Our target today is the HMA domain of nitrogen fixation protein FixI from Bradyrhizobium diazoefficiens, and our binder is an antibody Fv, with a heavy chain (HC) and a light chain (LC).

Target sequence: KHIDLAVEGVHCAGCMAKIERGLSAIPDVTLARVNLTDRRVALEWKAGTLDPGRFIDRLEELGYKAY

Starting design, the first lead: VH: QVQLVQSGAEVKKPGSSVKVSCKASGGNFRTNDISWVRQAPGQGLEWMGGIIPLIDDTNYAQKFQGRVTITADESTSTAYMELSSLRSEDTAVYYCARETIPNGSSLDIWGQGTMVTVSS VL: DIQMTQSPSTLSASVGDRVTITCRASRDVSNNLAWYQQKPGKAPKLLIYLADNLQSGVPSRFSGSGSGTEFTLTISSLQPDDFATYYCQQLDYNLTFTFGGGTKVEIK

Backbone model:
Amino acid sequence: KHIDLAVEGVHCAGCMAKIERGLSAIPDVTLARVNLTDRRVALEWKAGTLDPGRFIDRLEELGYKAY
Amino acid sequence: QVQLVQSGAEVKKPGSSVKVSCKASGGNFRTNDISWVRQAPGQGLEWMGGIIPLIDDTNYAQKFQGRVTITADESTSTAYMELSSLRSEDTAVYYCARETIPNGSSLDIWGQGTMVTVSS
Amino acid sequence: DIQMTQSPSTLSASVGDRVTITCRASRDVSNNLAWYQQKPGKAPKLLIYLADNLQSGVPSRFSGSGSGTEFTLTISSLQPDDFATYYCQQLDYNLTFTFGGGTKVEIK
Repeated sequence: KHIDLAVEGVHCAGCMAKIERGLSAIPDVTLARVNLTDRRVALEWKAGTLDPGRFIDRLEELGYKAY
Repeated sequence: QVQLVQSGAEVKKPGSSVKVSCKASGGNFRTNDISWVRQAPGQGLEWMGGIIPLIDDTNYAQKFQGRVTITADESTSTAYMELSSLRSEDTAVYYCARETIPNGSSLDIWGQGTMVTVSS
Repeated sequence: DIQMTQSPSTLSASVGDRVTITCRASRDVSNNLAWYQQKPGKAPKLLIYLADNLQSGVPSRFSGSGSGTEFTLTISSLQPDDFATYYCQQLDYNLTFTFGGGTKVEIK
């Protein structure tokens, strides 16, 4: 499964690293990649019960707004 | 407001270890990323490493890799830095500092510092 | 590893002077640069983040500028309270912080 989220508050390469590490720590996530120019994050995960809202919640825990 | 209070000064012998604590009050500890920075007498600031408590992820400066261990205990809102195999050049003030919210590009809240003296 | 070079290492200035401190990175750090003030016996204090954003509570006589590899901290009119050592700092994409060597500002 795949989703792209818009992310506000991404200002630097360190932001990219924190977001990618924070999302990848969620079980069953197989890809988390930030595009700093577009202010978006691409996610892939194993099919199952994992809800995309979990990614928004994690991003907010890290201090970022996502859509 | 968030405050960081560190453990007291320590005097250590070469070859031993030191563990400095950093207790955070205020805010949500899981969302407060913590860095450790030291300063030898008369010298500049030197970053040692940091921790992202939310995911229990640590990063260390290459210079300290293998000698430093940074941990966090959410139940007590306390971060720890342990430096092993101490040498006289490890004599310094050790600071903990909170990384800027939301994304940690800088260090906006600092502890008071802990003097660690390594002498034979 | 990114090297941060500050200049000058020491400067002397009078109250009212315009003071400029420079920080150079060994490679492009975009706007990922912060400035700190430190007085003897005290922890550093954040002044400027992301190159040119003034931290809350910092007097408006402090300003930052620059991007890429060259950055400047300016104090528009030096005050007695500004006697301190100033450090620049960058965060790289590996979540590694690097500080400059510091600039001691002496008031005459």

Every structure and every binding effect I describe is computed, and however plausible it looks, none has been measured. Residues are numbered straight along each chain as shown.

We begin with HC N103E/LC L95E. In the starting design, HC N103, in CDR-H3, hydrogen-bonds through its side chain to the backbone of the target's G9 and rests against C15 and Y64. LC L95, in CDR-L3, lies against the target's G14, A17, K18 and R21. Compared with the current lead, this mutant is predicted to reduce affinity for the target, so the starting design stays. The model can't place either glutamate reliably, so there are no new contacts to read. One likely problem is that a charged side chain makes a poor stand-in for leucine beside G14 and A17, but the two swaps aren't separated.

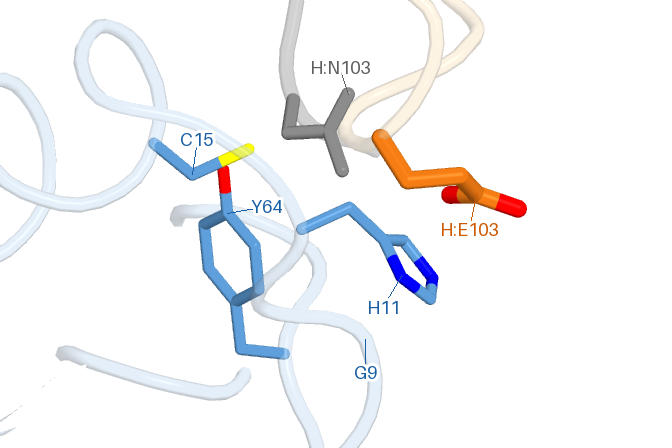
HC N103E, drawn with target residues G9, H11, C15 and Y64; the old side chain is gray, the new one orange and the target blue. These views use one predicted model apiece and draw its polar contacts as dashes; the description keeps to bonds found in a majority of the models.

Next, two swaps in CDR-H2: HC I55F/N59Q. I55 sits against the target's R21, G22 and A25, while N59 hydrogen-bonds to R21. If this mutant is tested, it should come out behind the current lead, which therefore stays. Neither new side chain has a dependable modelled position. Phenylalanine is bulkier than isoleucine and may not fit the same space, though the glutamine could be contributing too.

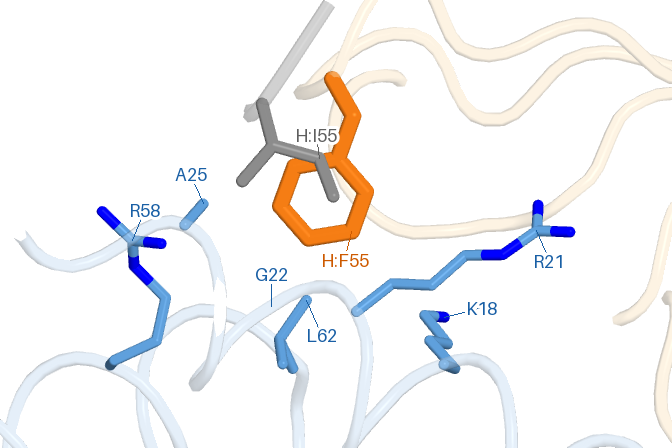
HC I55F with target residues K18, R21, G22, A25, R58 and L62.

Now a mutant that pairs the two chains again, HC P102Y/LC L95I. P102, in CDR-H3, only grazes the target's G63 and Y64. LC L95 is the residue we've met, lying against G14, A17, K18 and R21. Versus the current lead, this mutant is probably the weaker binder, and we carry neither swap forward. The model is unsure where both new residues go. Isoleucine is as greasy as leucine and the same size, so the contacts don't explain this result, and we can't say which swap matters more.

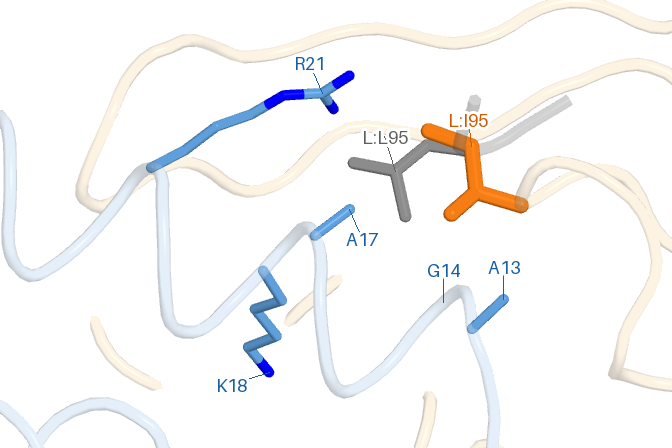
LC L95I with target residues A13, G14, A17, K18 and R21.

Then HC D33N/N59S. D33, in CDR-H1, forms a salt bridge with the target's K18, and N59 is the CDR-H2 residue that hydrogen-bonds to R21. The pair is expected to weaken binding to the target, and the lead doesn't change. Again, the new side chains can't be placed with confidence. The simplest inference is about charge: asparagine is neutral, so it can't replace aspartate's salt bridge to a lysine. How much the serine adds is unknown.

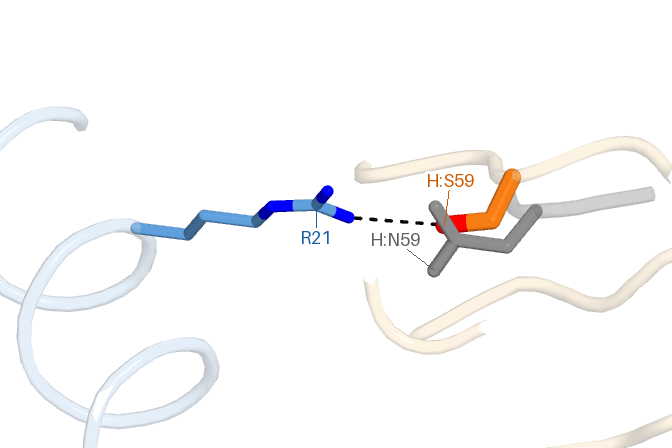
HC N59S with target residue R21.

Next is HC T31W/S105N. T31, in CDR-H1, touches the target's E61. S105, near the end of CDR-H3, has only a glancing contact with C12. In the computed ranking, this set underperforms the current lead, so both positions stay as they were. The modelled positions of W31 and N105 are too uncertain to interpret. Tryptophan is far larger than threonine and may simply crowd the spot, but that is a guess about one half of a double mutant.

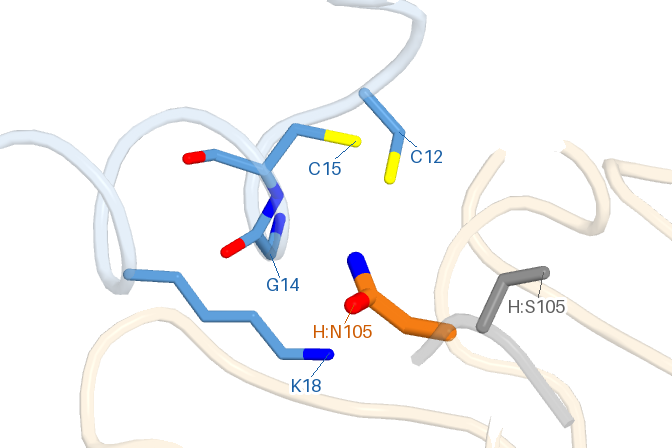
HC S105N with target residues C12, G14, C15 and K18.

The same CDR-H3 position comes up again in HC P53I/S105H. P53, in CDR-H2, has no steady contact with the target, and S105 has just that light touch on C12. Compared with the current lead, this mutant is predicted to enhance affinity for the target, so both swaps are carried forward and it becomes the new lead. I53 still has no steady contact. H105, however, now sits against the target's G14, C15 and K18, and its side chain hydrogen-bonds to the backbone of C15 and to Y64. Histidine is larger than serine and brings a polar aromatic ring, which probably accounts for the added contacts. The proline swap could still play some part.

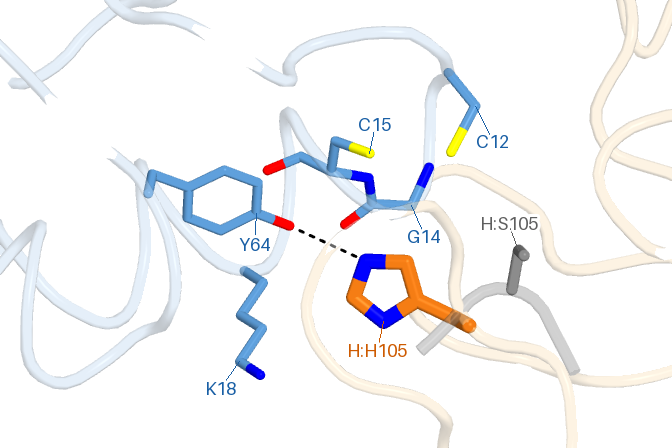
HC S105H with target residues C12, G14, C15, K18 and Y64.

From this lead, we try HC D57E/H105S. D57, in CDR-H2, holds a salt bridge with the target's R21. H105 has the contacts I've just listed, and this swap turns it back into serine. If tested, this mutant should come out behind the current lead, so D57 and H105 stay. E57 keeps the salt bridge with R21, while S105 falls back to a slight touch on C12. LC L95 picks up contact with K18, but evidently that isn't enough. The lost histidine contacts are the likeliest reason, though the longer acid at 57 may also cost something.

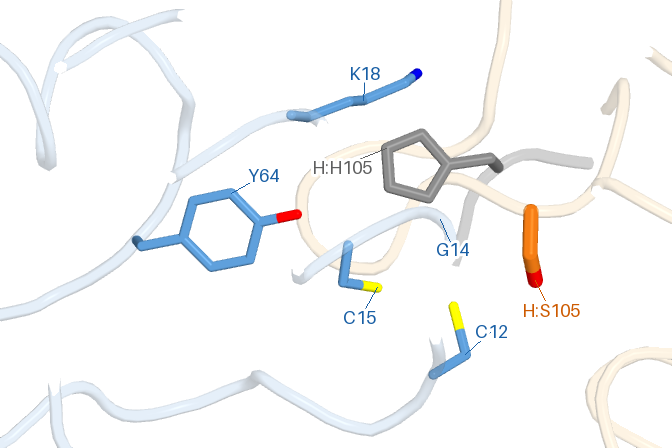
HC H105S with target residues C12, G14, C15, K18 and Y64.

Position 57 returns in HC D57T/LC Y93G. D57 still pairs with R21. LC Y93, in CDR-L3, lies across the target's A13, M16, A17 and E20, and also hydrogen-bonds to E20. Versus the current lead, this mutant is probably a much weaker binder, and the lead stands. Neither replacement has a trustworthy placement. Both swaps remove something plain: threonine has no charge to offer R21, and glycine has no side chain at all where the tyrosine ring was. We can't divide the large loss between them.

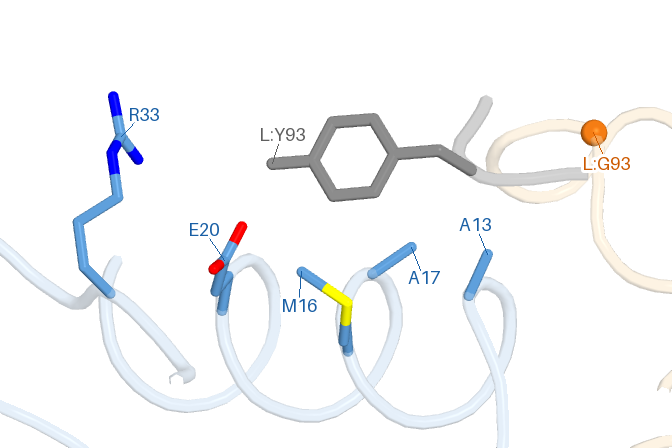
LC Y93G, laid onto the earlier design's pose, with target residues A13, M16, A17, E20 and R33.

Staying in CDR-L3, we have LC D92P/L95Y. D92 makes only faint contact with the target's A13 and G14. L95, in this lead, rests on G14, A17 and R21. The double swap is expected to weaken binding to the target, so it is dropped. P92 still brushes A13, but Y95 keeps only A17. Over on the heavy chain, D33 and I52 gain contact with K18, while N59 loses its hydrogen bond to R21. Tyrosine is probably too bulky to sit where leucine does, although the proline beside it may also matter.

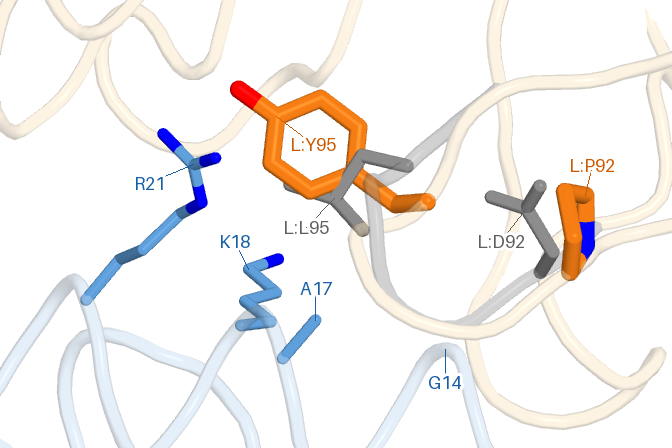
LC L95Y and LC D92P with target residues G14, A17, K18 and R21.

Back to CDR-H2 for HC I52D/L54E. I52 lightly touches the target's K18, and L54 sits against E61 and L62. In the computed ranking, this set underperforms the current lead by a wide margin, and both hydrophobic residues stay. The model commits to no position for either acid. At 54, a negative charge would arrive next to the target's own negative E61, beside a greasy L62, which looks like a poor match. What the aspartate at 52 does on its own remains open.

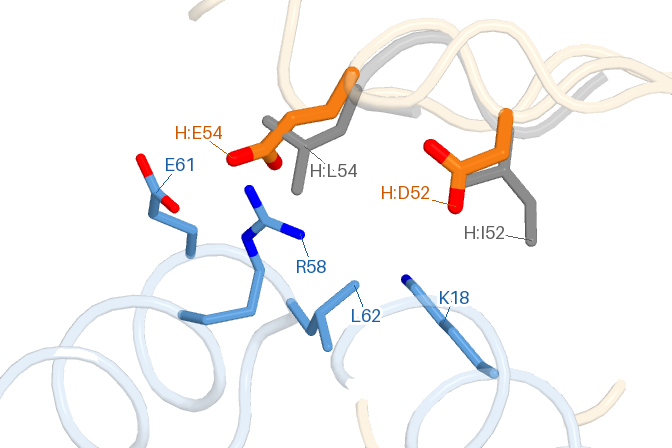
HC L54E and HC I52D, laid onto the earlier design's pose, with target residues K18, R58, E61 and L62.

Now two light-chain swaps, LC N32P/L91V. N32, in CDR-L1, sits against the target's C12, and L91, in CDR-L3, sits against G14. Compared with the current lead, this mutant is predicted to enhance affinity for the target, so both swaps are kept and we have a new lead. P32 still rests on C12, and V91 has just a light touch on A13 and G14. If anything, the direct contacts look thinner, so they don't explain the gain. Nor can we tell which swap brings it.

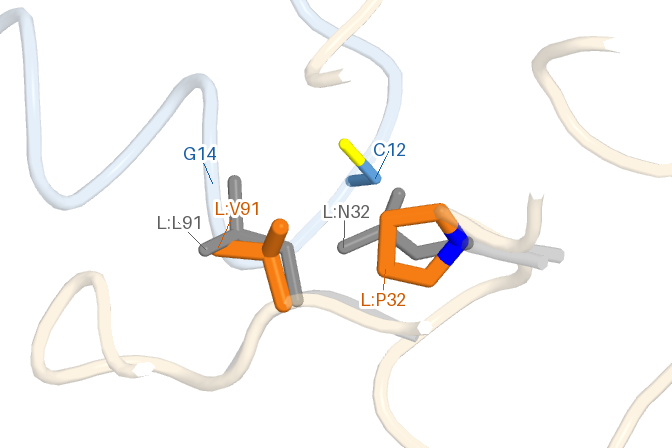
LC N32P and LC L91V with target residues C12 and G14.

On that background comes HC L54N/LC D92S. L54 still covers the target's E61 and L62, and D92 still makes only faint contact with A13 and G14. If this mutant is tested, it should come out far behind the current lead, which stays in place. Neither new residue has a clear modelled position. Asparagine is polar and a poor partner for L62, so the leucine is the natural suspect, but the serine was changed in at the same time.

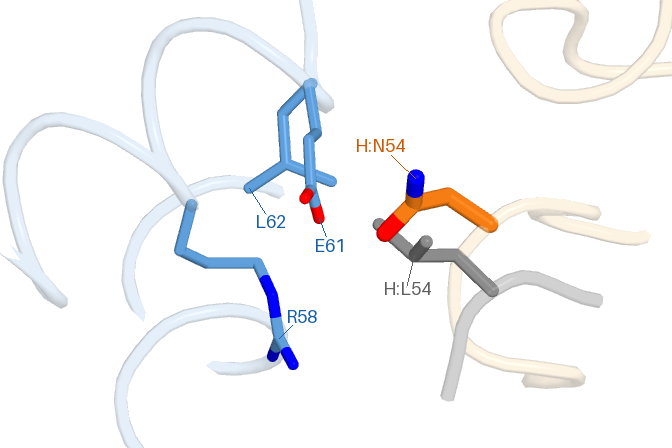
HC L54N with target residues R58, E61 and L62.

Next, HC I55L/LC D92Y. I55 lies against the target's R21, G22 and A25, and D92 is the lightly touching residue in CDR-L3. Versus the current lead, this mutant is probably an equally good binder. With no advantage to show, it isn't carried forward. L55 keeps R21 and G22 but no longer reaches A25, and Y92 just skims G14. Leucine and isoleucine are the same size and equally greasy, which fits a result this even.

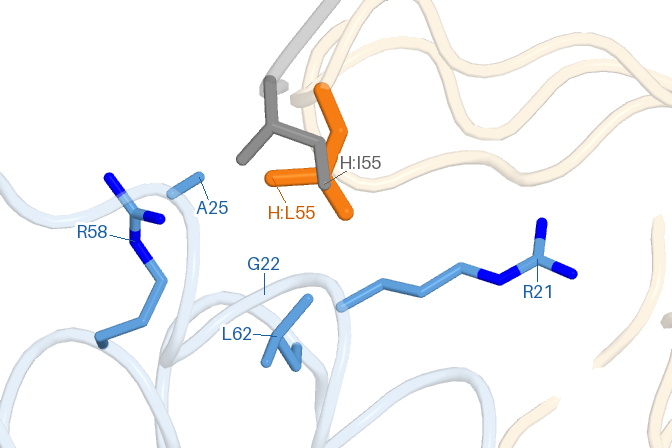
HC I55L with target residues R21, G22, A25, R58 and L62.

Then LC Y93Q/L95Q, two glutamines in CDR-L3. In this lead, Y93 rests on the target's A13 and M16, and L95 on G14, A17 and R21. The pair is expected to weaken binding to the target, and by a lot, so we leave the loop alone. There are gains to see: Q95 hydrogen-bonds to the backbone of G14 and keeps R21, and LC N31 hydrogen-bonds to the backbones of A13 and G14. But Q93 now only skims A13 and A17. Presumably the new polar contacts don't make up for the lost aromatic and greasy surface.

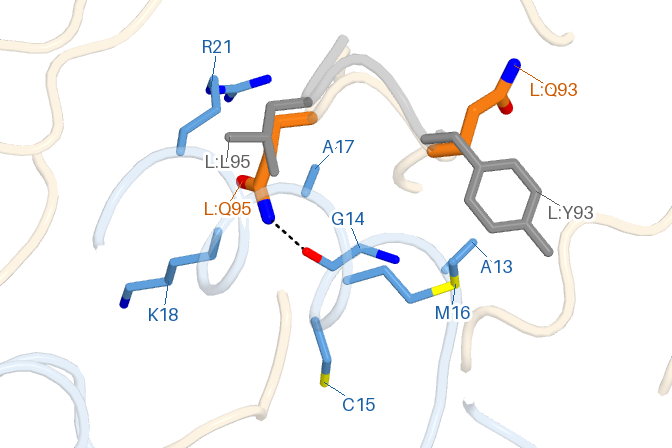
LC L95Q and LC Y93Q with target residues A13, G14, C15, M16, A17, K18 and R21.

HC H105Y/LC L95N follows. H105 now sits against the target's C12, G14 and C15 and hydrogen-bonds to the backbone of C15. L95 has the same three partners as before. In the computed ranking, this set falls far short of the current lead, so histidine and leucine remain. Both replacements are modelled too loosely to interpret. Asparagine is smaller and more polar than leucine, a likely handicap, while tyrosine is bulkier than histidine. Either could be behind the loss.

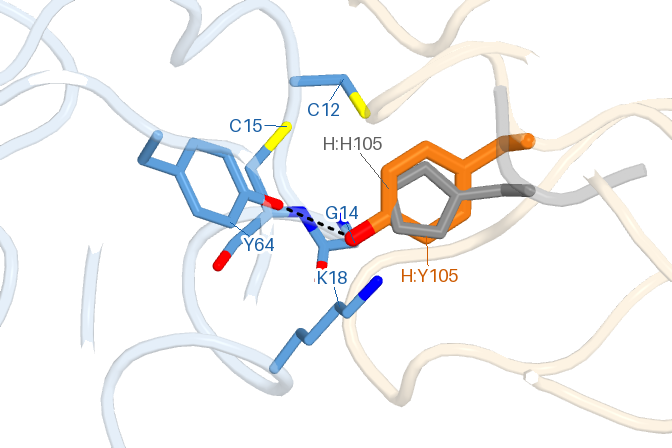
HC H105Y with target residues C12, G14, C15, K18 and Y64.

Now HC H105S/LC P32Y. H105 has the contacts I've just described, and P32, carried in the current lead, sits against the target's C12. Compared with that lead, this mutant is predicted to reduce affinity for the target sharply, and both residues stay. We get no reliable position for S105 or Y32. Serine is too small to replace the histidine's contacts, and that probably hurts. The large tyrosine at 32 may add to it.

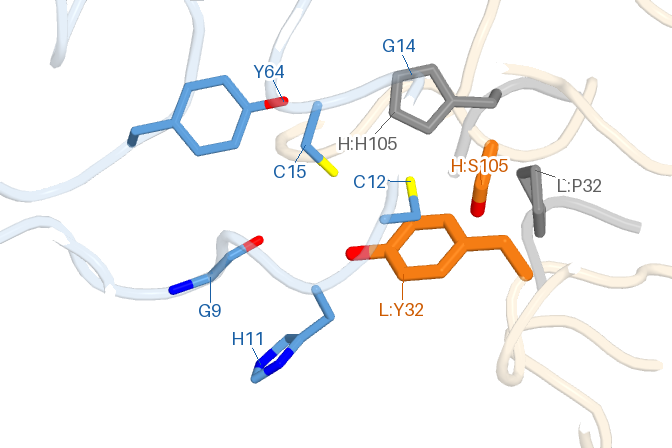
LC P32Y and HC H105S with target residues G9, H11, C12, G14, C15 and Y64.

We return to an acid in CDR-H1 with HC D33E/LC L95G. D33 holds its salt bridge with the target's K18, and L95 its place against G14, A17 and R21. If tested, this mutant should come out behind the current lead, and neither swap is kept. E33 still makes the salt bridge and lies against K18 as well. G95 barely meets A17 and R21, and the backbone hydrogen bond from LC N94 to R21 disappears. Since the acid keeps its partner, the missing leucine side chain is the likelier cause.

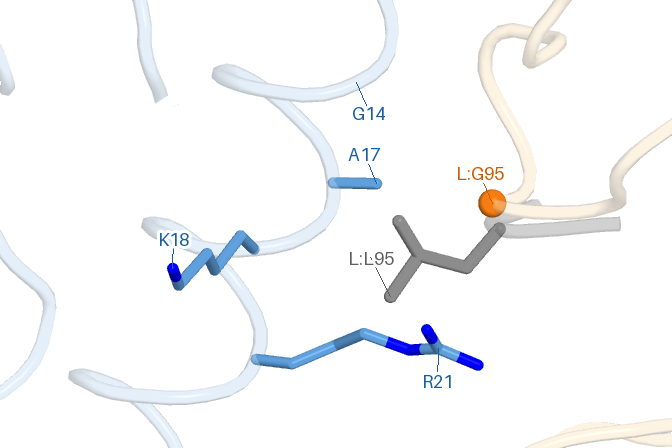
LC L95G with target residues G14, A17, K18 and R21.

Last comes HC I52M/N103P. I52 makes only light contact with the target's K18. N103 uses its side chain to hydrogen-bond to the backbone of G63 and to Y64, and also rests against Y64. Versus the current lead, this mutant is probably a far stronger binder, and both swaps are carried forward. M52 now sits firmly against K18. P103 lies against K18 and Y64, with its own backbone hydrogen-bonded to Y64. Elsewhere, HC R30 gains a salt bridge with E61, T31 touches E61, and E99 gains a salt bridge with K18. H105 pays a price, losing G14 and its hydrogen bond to C15. Methionine's longer, flexible side chain may help it cover K18, but the two swaps aren't separated.

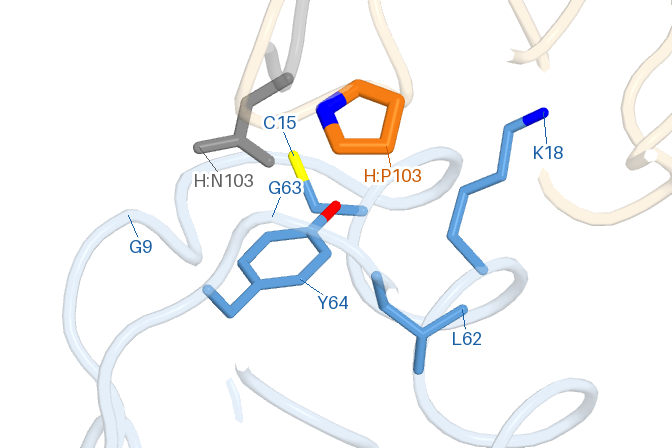
HC N103P with target residues C15, K18, G9, L62, G63 and Y64.

That mutant is the overall best, and it is predicted to bind far more strongly than the starting design. It carries HC I52M, P53I, N103P and S105H, with LC N32P and L91V.

Final design: VH: QVQLVQSGAEVKKPGSSVKVSCKASGGNFRTNDISWVRQAPGQGLEWMGGIMILIDDTNYAQKFQGRVTITADESTSTAYMELSSLRSEDTAVYYCARETIPPGHSLDIWGQGTMVTVSS VL: DIQMTQSPSTLSASVGDRVTITCRASRDVSNPLAWYQQKPGKAPKLLIYLADNLQSGVPSRFSGSGSGTEFTLTISSLQPDDFATYYCQQVDYNLTFTFGGGTKVEIK

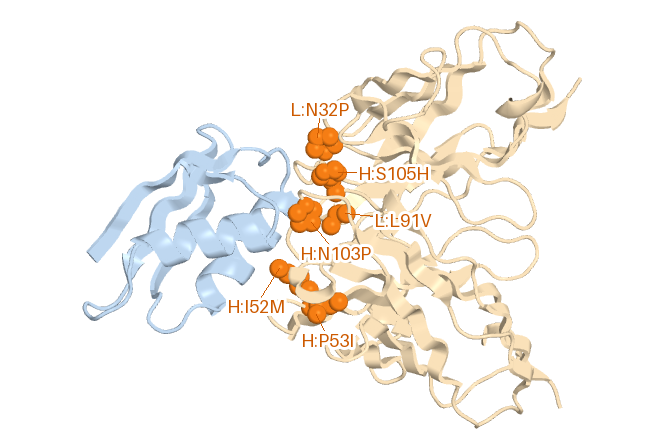
The whole final complex, with the target in pale blue, the binder in pale orange, and the side chains that differ from the start as orange spheres.

So what does this target want from a binder? It offers positive charges at K18 and R21, a negative one at E61, and small or greasy surface around them. The predictions favor acids at HC 33 and 57, facing K18 and R21. Neutral replacements there go with losses, and glutamate does no better than aspartate even where the salt bridge survives, though a partner swap was always present.

At HC 54, they favor a greasy leucine over E61 and L62; the acid and the amide both come with large losses. At HC 55, isoleucine and leucine look interchangeable, while phenylalanine is best avoided. At HC 52, methionine is favored against K18 and aspartate is not. N59 is worth keeping for R21.

In CDR-H3, histidine at 105 is the favored choice over serine, asparagine and tyrosine, and proline at 103 comes with the strongest design. On the light chain, the predictions favor keeping L95, since every replacement tried there, whether charged, polar, bulky, tiny or merely reshaped, sits in a weaker mutant. They also favor an aromatic tyrosine at 93, and proline rather than tyrosine at 32. D92 makes little contact, and tyrosine is tolerated there.

Nearly all of these swaps came in pairs, so treat each lesson as a lead to test one change at a time.